Engineer: A tryptophan in one of the target's loops stands out at this site, with a tyrosine from another loop and a stretch of strand bearing charged and hydrophobic side chains. The target is the cyanophage baseplate Pam3 plug gp18 domain-containing protein, possibly just one domain of it.

Its sequence is: MKYQIVLPVTANGSVSFDLDEIAIDFSWRTLRNGSMICDITTNDGENESKIGGRACVNLSPLLWESPWKSGKGNLYFMDKTGNDDPRYSEFNDRFILVYDDAYVFEGQGYAGD

The starting design is an 80-residue helical minibinder: NEIELIRALIRALKEAVEGGINDKEVLRELMEIVNPLFIILEFLRRQARRRGDREEEREIEEMFEELFDLRREIRRMMRA

Computed backbone of the complex, before any changes:
């Protein structure tokens, strides 16, 4: 199902959490125009995967093809009131980070609207 | 080199958008060009970081900003 990951409301930051026994380090940076890029490390106990410089685009699956190769589960930002890309000043309110444990990546890295 | 080619493409996209576009199919097509460029910038940033080239990394982050601005403007125009 879908779960919200609560983020500190700060322009640059990091959080660590476990999802389905996979350790995730998620860090973000805010660019000068307010847009965001992130770096993600996943570790399932056997393999570590690193994603660097991933653009935080609304509804875009941040892990893309899922790093544990089961093909299920992903993280994405969601604008609850529109279709803008996330900004830190409205984390956890307008812009939420979602974990969808049933997400299936279908070959496109960035969602349009 | 690759960075100069991408910078030239971003400049061309900015000029097209700034010139005004009222055809929503053209705007959608432009978005389909802009979005994959994030993938290329991600790759280039990773390469610059591996080499320790902080100036190039900064230049690539500026291009991220420009792509995000293009997305925002194209979406604004599509809503018009």
């Amino acid at each position: 199902m879908k779960y919200q990951i609560v983020l500190p409301v700060t322009a640059n930051g990091s959080v660590s959490f476990d999802l389905d026994e996979i350790a995730i380090d998620f860090s973000w940076r805010t660019l000068r125009n307010g847009s965001m890029i992130c770096d993600i490390t996943t570790n399932d106990g056997e393999n570590e995967s690193k994603i660097g410089g991933r653009a935080c685009v609304n509804l875009s699956p941040l892990l893309w093809e899922s790093p544990w190769k089961s093909g299920k589960g992903n993280l994405y930002f969601m604008d609850k009131t529109g279709n803008d890309d996330p900004r830190y000043s409205e984390f956890n309110d307008r812009f939420i980070l979602v974990y969808d444990d049933a997400y299936v990546f279908e070959g496109q890295g960035y969602a349009g609207d | 080199n690759e960075i100069e080619l991408i910078r030239a493409l971003i400049r061309a996209l900015k000029e097209a958008v700034e010139g005004g576009i009222n055809d929503k199919e053209v705007l959608r097509e432009l978005m389909e060009i802009v979005n994959p460029l994030f993938i290329i910038l991600e790759f280039l940033r990773r390469q610059a970081r591996r080499r320790g080239d902080r100036e190039e990394e900064r230049e690539i982050e500026e291009m991220f900003e420009e792509l995000f601005d293009l997305r925002r403007e194209i979406r604004r125009m599509m809503r018009a």

How do they meet?

Analyst: Every structure and outcome here is computed, and none is measured by experiment. The binder's second helix lies against that tryptophan, W64, along with the target's Y110, G53 and R54. Its third helix covers the target's L31 to N33, A55 to V57 and N83 to D85. Each mutant is compared with the parent, the best design so far.

Engineer: Is E65Y beneficial, detrimental or neutral?

Analyst: Strongly detrimental, by prediction. The binder's E65, on the third helix, rests against the target's L31, R32 and N33, hydrogen bonding to the backbone of R32 and, through its own backbone, to N33. With tyrosine, the binder can't be placed reliably. A bulky ring probably fits poorly against this loop.

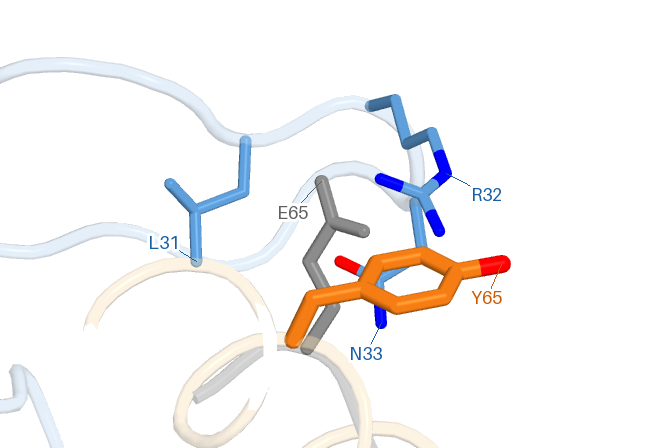
Binder mutation E65Y beside target L31, R32 and N33, with the old side chain gray, the new one orange and target residues blue. Here and below, any dashes link polar atoms that lie close in one sampled model; the text counts only contacts that most of the models share.

Engineer: Which direction does binding move with F64L/R71I?

Analyst: Downward, in the prediction. On the third helix, F64 covers the target's I37 and A55, while leucine reaches only I37. Position 71 trades a salt bridge with target D85 for packing against V57. The binder shifts, gaining salt bridges to target R29 and D39, but its F38 loses Y110 and its I39 loses both W64 and Y110. That lost packing may be the cost, though neither mutation can be blamed individually.

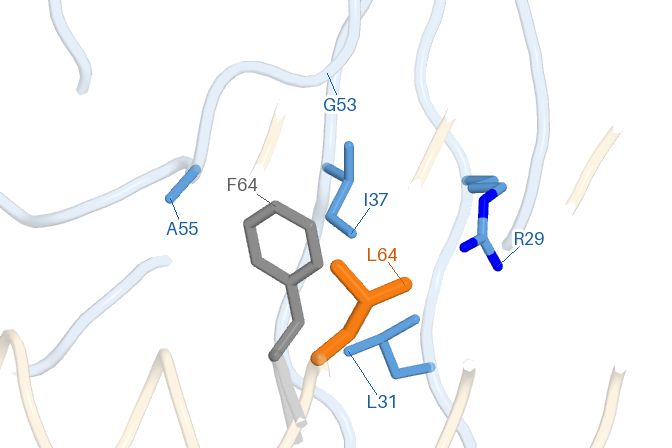
Binder mutation F64L near target R29, L31, I37, G53 and A55.

Engineer: If we make E42L, do we lose affinity?

Analyst: Yes, predicted affinity falls sharply. E42, on the second helix, lies over the target's G53 and R54 and forms a salt bridge with R54. The leucine mutant has no dependable binding position. Leucine offers packing but no charge, which suggests the ion pair matters.

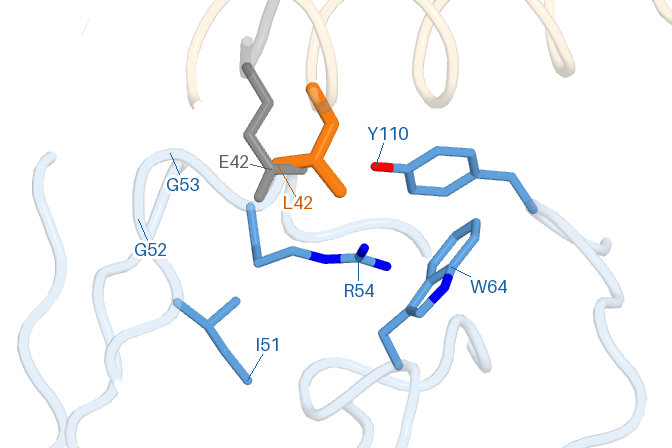
Binder mutation E42L near target G53, R54, W64 and Y110.

Engineer: What label does F68Y get?

Analyst: Detrimental, with a large predicted loss. F68, on the third helix, nestles among the target's S35, A55, C56, V57 and D85. Tyrosine adds only a hydroxyl, yet the docking becomes uncertain. The pocket may lack room for that group, or a partner to replace the water it would shed.

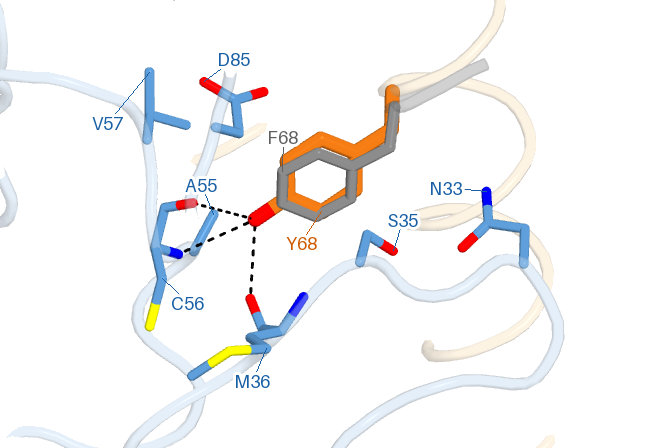
Binder mutation F68Y among target S35, A55, C56, V57 and D85.

Engineer: Which way does binding go with E65Q/F68T?

Analyst: Far downward, as modelled. Glutamine removes the charge beside target R32, and threonine is too small to fill the space F68 occupies around A55 and V57. No trustworthy arrangement emerges, so there are no new contacts to read, and either mutation or both could be responsible.

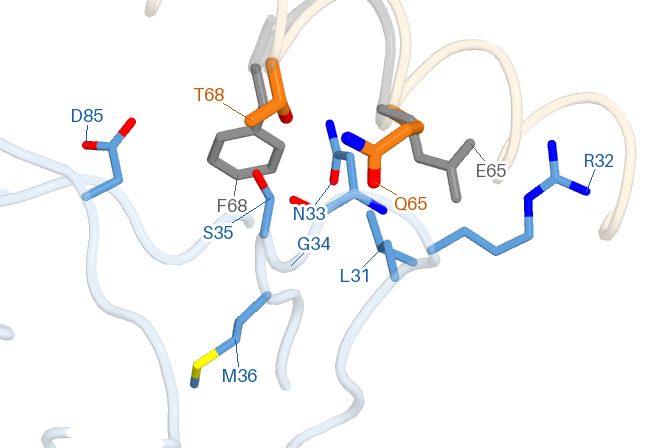
Binder mutations E65Q/F68T laid onto the parent's pose, near target L31, R32, N33, S35 and D85.

Engineer: Does E42N/R71S cost us affinity?

Analyst: Yes, the predicted drop is steep. The binder's E42 pairs with target R54 and its R71 with target D85. Both replacements are shorter and neutral, and the complex can't be modelled with any certainty. Losing those charge pairs is a plausible cause, though their shares can't be separated.

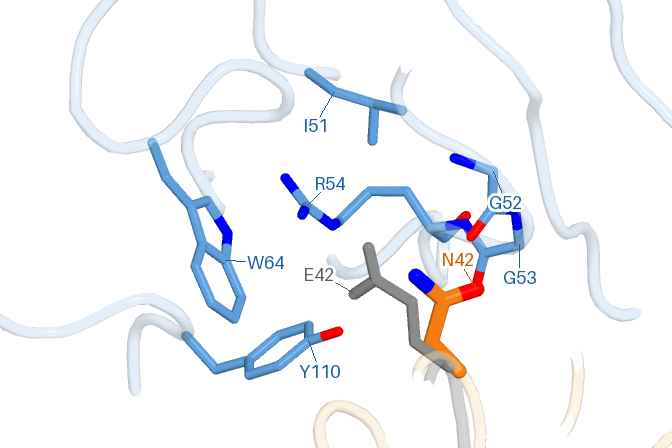
Binder mutation E42N laid onto the parent's pose, near target G53, R54, W64 and Y110.

Engineer: How would you classify I40T?

Analyst: Beneficial in the prediction, and this mutant becomes the parent. Position 40 is on the second helix, but neither isoleucine nor the smaller, more polar threonine stays in touch with the target. Direct contacts don't explain the gain.

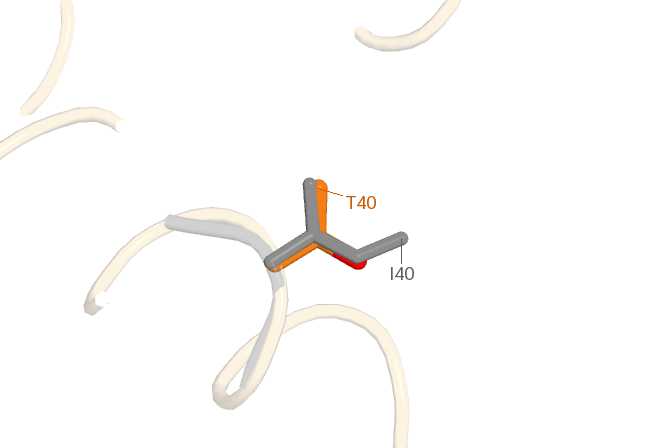
Binder mutation I40T, with no target residue close enough to be drawn.

Engineer: Where does E42S take binding?

Analyst: A long way down, by prediction. Serine hydrogen bonds to the backbone of target G53, but the packing and salt bridge with R54 disappear. Elsewhere, binder R49 gains a salt bridge to target D39, while F68 loses contact with target C56 and D85. A small polar group apparently can't replace glutamate's reach and charge.

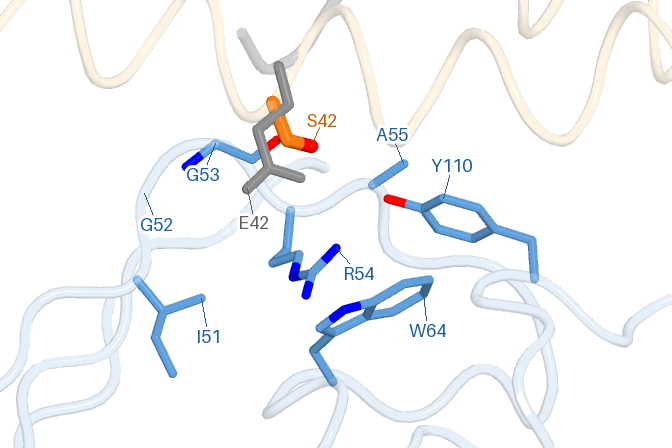
Binder mutation E42S near target G53, R54, A55, W64 and Y110.

Engineer: Do we lose affinity with R45L/E65D?

Analyst: No, predicted affinity is about the same, and the parent stays. R45, on the second helix, bridges to target D39 and lies against I37 and G53, but also sits near the positive R29. Leucine removes both attraction and repulsion and only grazes I37 and G53, while binder R49 takes up D39 and itself nears R29. Aspartate at 65 keeps the loop contacts and adds hydrogen bonds to target N33. Both mutations may be harmless, or they may offset each other.

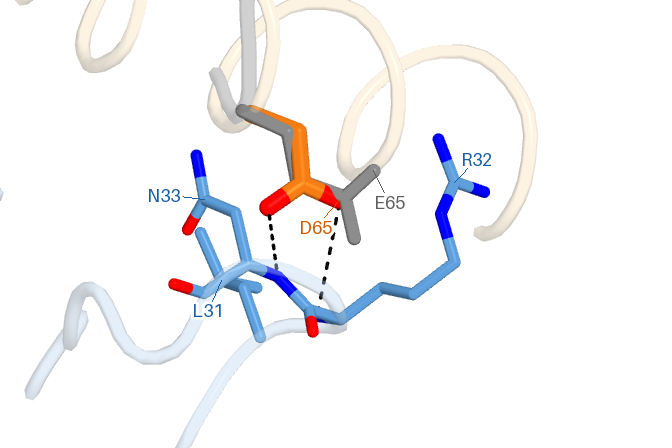
Binder mutation E65D beside target L31, R32 and N33.

Engineer: Is E42K helpful, harmful or neutral?

Analyst: Very harmful, according to the prediction. Lysine puts a positive charge where glutamate pairs with target R54, and the binder finds no convincing placement. Repulsion would make sense, although the neutral replacements suggest that losing the acid is damaging enough.

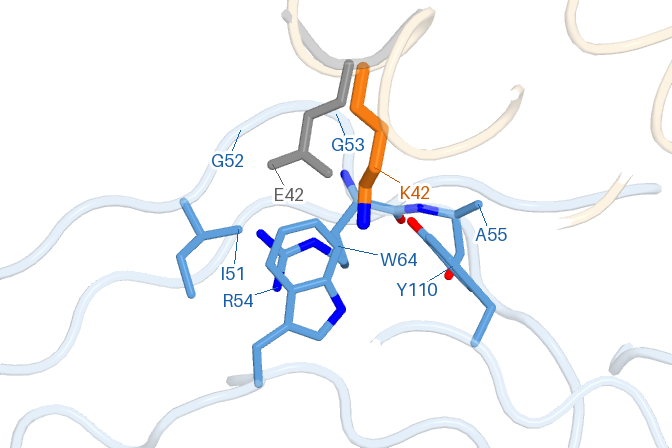
Binder mutation E42K laid onto the parent's pose, near target G53, R54, A55 and W64.

Engineer: Which direction does R45K/F64I move binding?

Analyst: Downward, as computed. Lysine stays near the like charge of target R29 while giving up the D39 salt bridge and the packing on I37 and G53. In this parent F64 lies against target L31 and I37, whereas isoleucine merely brushes L31. New hydrogen bonds to the target's backbone at N33, G52 and A55 don't seem to compensate. Either mutation could drive the loss.

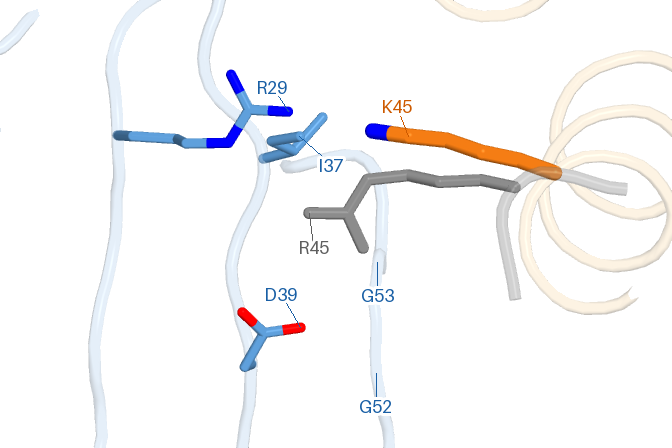
Binder mutation R45K near target R29, I37, D39, G52 and G53.

Engineer: If we make R79L, does affinity fall?

Analyst: No, it is predicted to hold roughly level, so the parent is unchanged. R79, at the end of the third helix, only skims the target's N83 and D84, and leucine makes no lasting contact. There is probably little to lose at this edge.

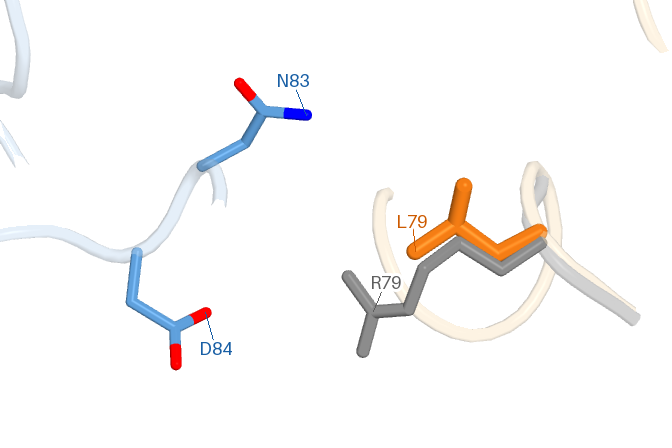
Binder mutation R79L near target N83 and D84.

Engineer: Which label fits F64W?

Analyst: Detrimental, by a wide predicted margin. Tryptophan keeps the contact with target I37 but leaves L31 and reaches G53, while binder R45 loses its own packing on I37. The larger ring may crowd its neighbor. Taken with the leucine and isoleucine double mutants, this suggests phenylalanine has the size and shape this patch prefers.

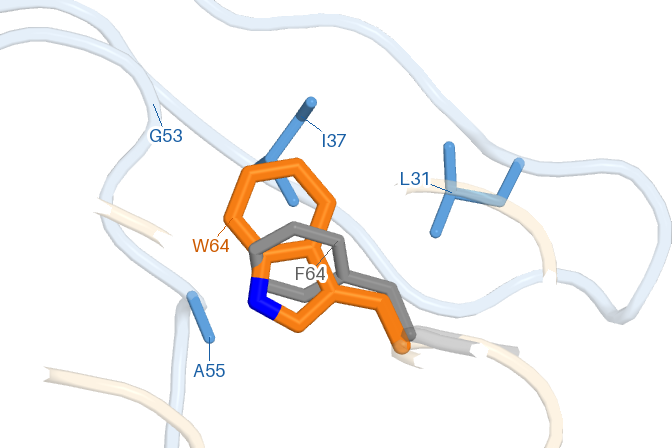
Binder mutation F64W near target L31, I37, G53 and A55.

Engineer: Does binding go up or down with E42R?

Analyst: Far down, in the prediction. Arginine is long enough to span the target's G53 and R54 as glutamate does, but it can't form a salt bridge with R54, and the binder's position becomes doubtful. Length alone doesn't appear to be enough.

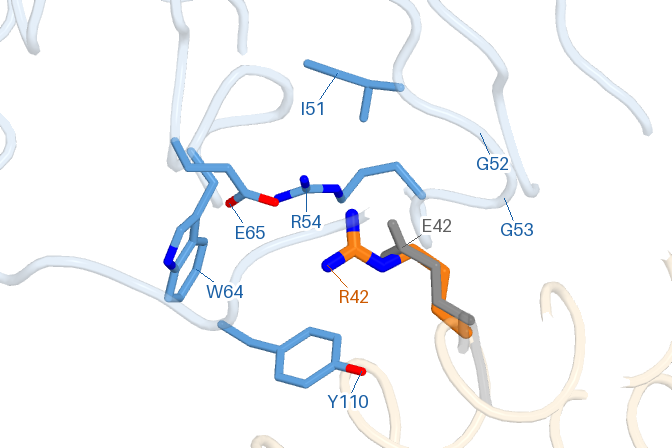
Binder mutation E42R near target G53, R54, W64 and Y110.

Engineer: Do we give up affinity with I39P/R45Y?

Analyst: No, we gain predicted affinity, and this becomes the parent. On the second helix, proline keeps isoleucine's packing against target W64 and Y110. Tyrosine gives up the D39 salt bridge and the I37 contact, stays on G53, and hydrogen bonds to R29, where arginine faced a like charge. Binder E42 and R46 gain hydrogen bonds to the target's backbone at A55 and G52, though E42 leaves G53 and F38 leaves Y110. Turning repulsion into a hydrogen bond may help, and proline's rigid ring may suit the aromatic patch, but the credit belongs to the pair.

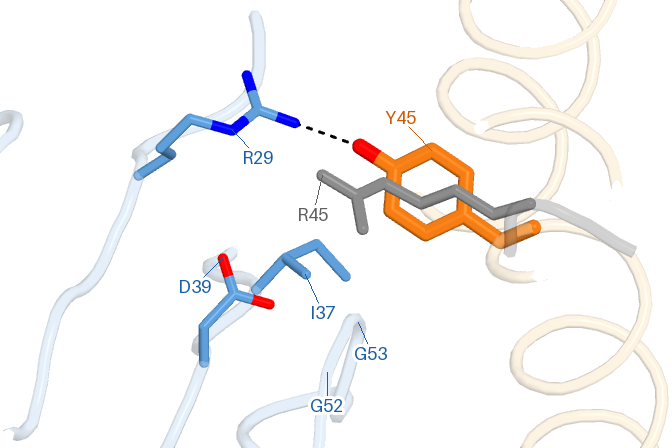
Binder mutation R45Y near target R29, I37, D39, G52 and G53.

Engineer: Is N35A beneficial, detrimental or neutral?

Analyst: About neutral, as predicted, so it isn't carried forward. N35, on the second helix, leans on target Y110 and hydrogen bonds to the backbone of A111. Alanine loses that bond and has only a glancing contact with Y110. Binder F38 and E42 pick up contacts with Y110, which may make up the difference.

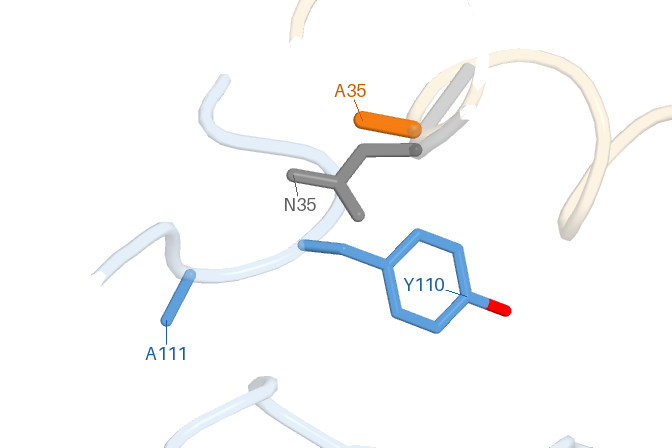
Binder mutation N35A near target Y110 and A111.

Engineer: Which design is best overall?

Analyst: The one carrying I39P/I40T/R45Y. Its predicted binding is far better than the starting design's, and its interface is modelled with confidence.

Its sequence is: NEIELIRALIRALKEAVEGGINDKEVLRELMEIVNPLFPTLEFLYRQARRRGDREEEREIEEMFEELFDLRREIRRMMRA

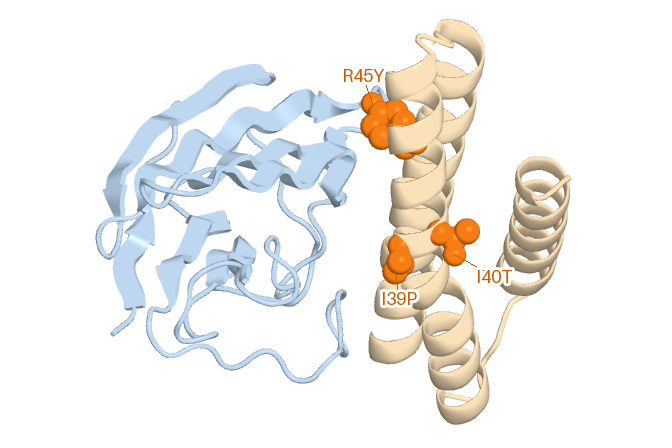
The whole final complex, with the target pale blue, the binder pale orange and side chains that differ from the start as orange spheres.

Engineer: So what does this target want from a binder?

Analyst: The predictions favor glutamate at binder position 42, facing target R54, and phenylalanines at 64 and 68, against I37 and the A55 to V57 patch. Position 65 seems to want an acid that hydrogen bonds to the R32 and N33 loop, with aspartate tolerated in a double mutant. Proline at 39, against W64 and Y110, and tyrosine at 45, beside R29, are favored together, and threonine at 40 helps without direct contact. Arginine at 71 is worth keeping for D85, though it is never varied alone. Positions 35 and 79 look more forgiving.

The predictions argue against neutral or positive side chains at 42, tyrosine at 65 or 68, and tryptophan at 64. Shrinking either of those phenylalanines also looks risky, though that evidence comes only from double mutants.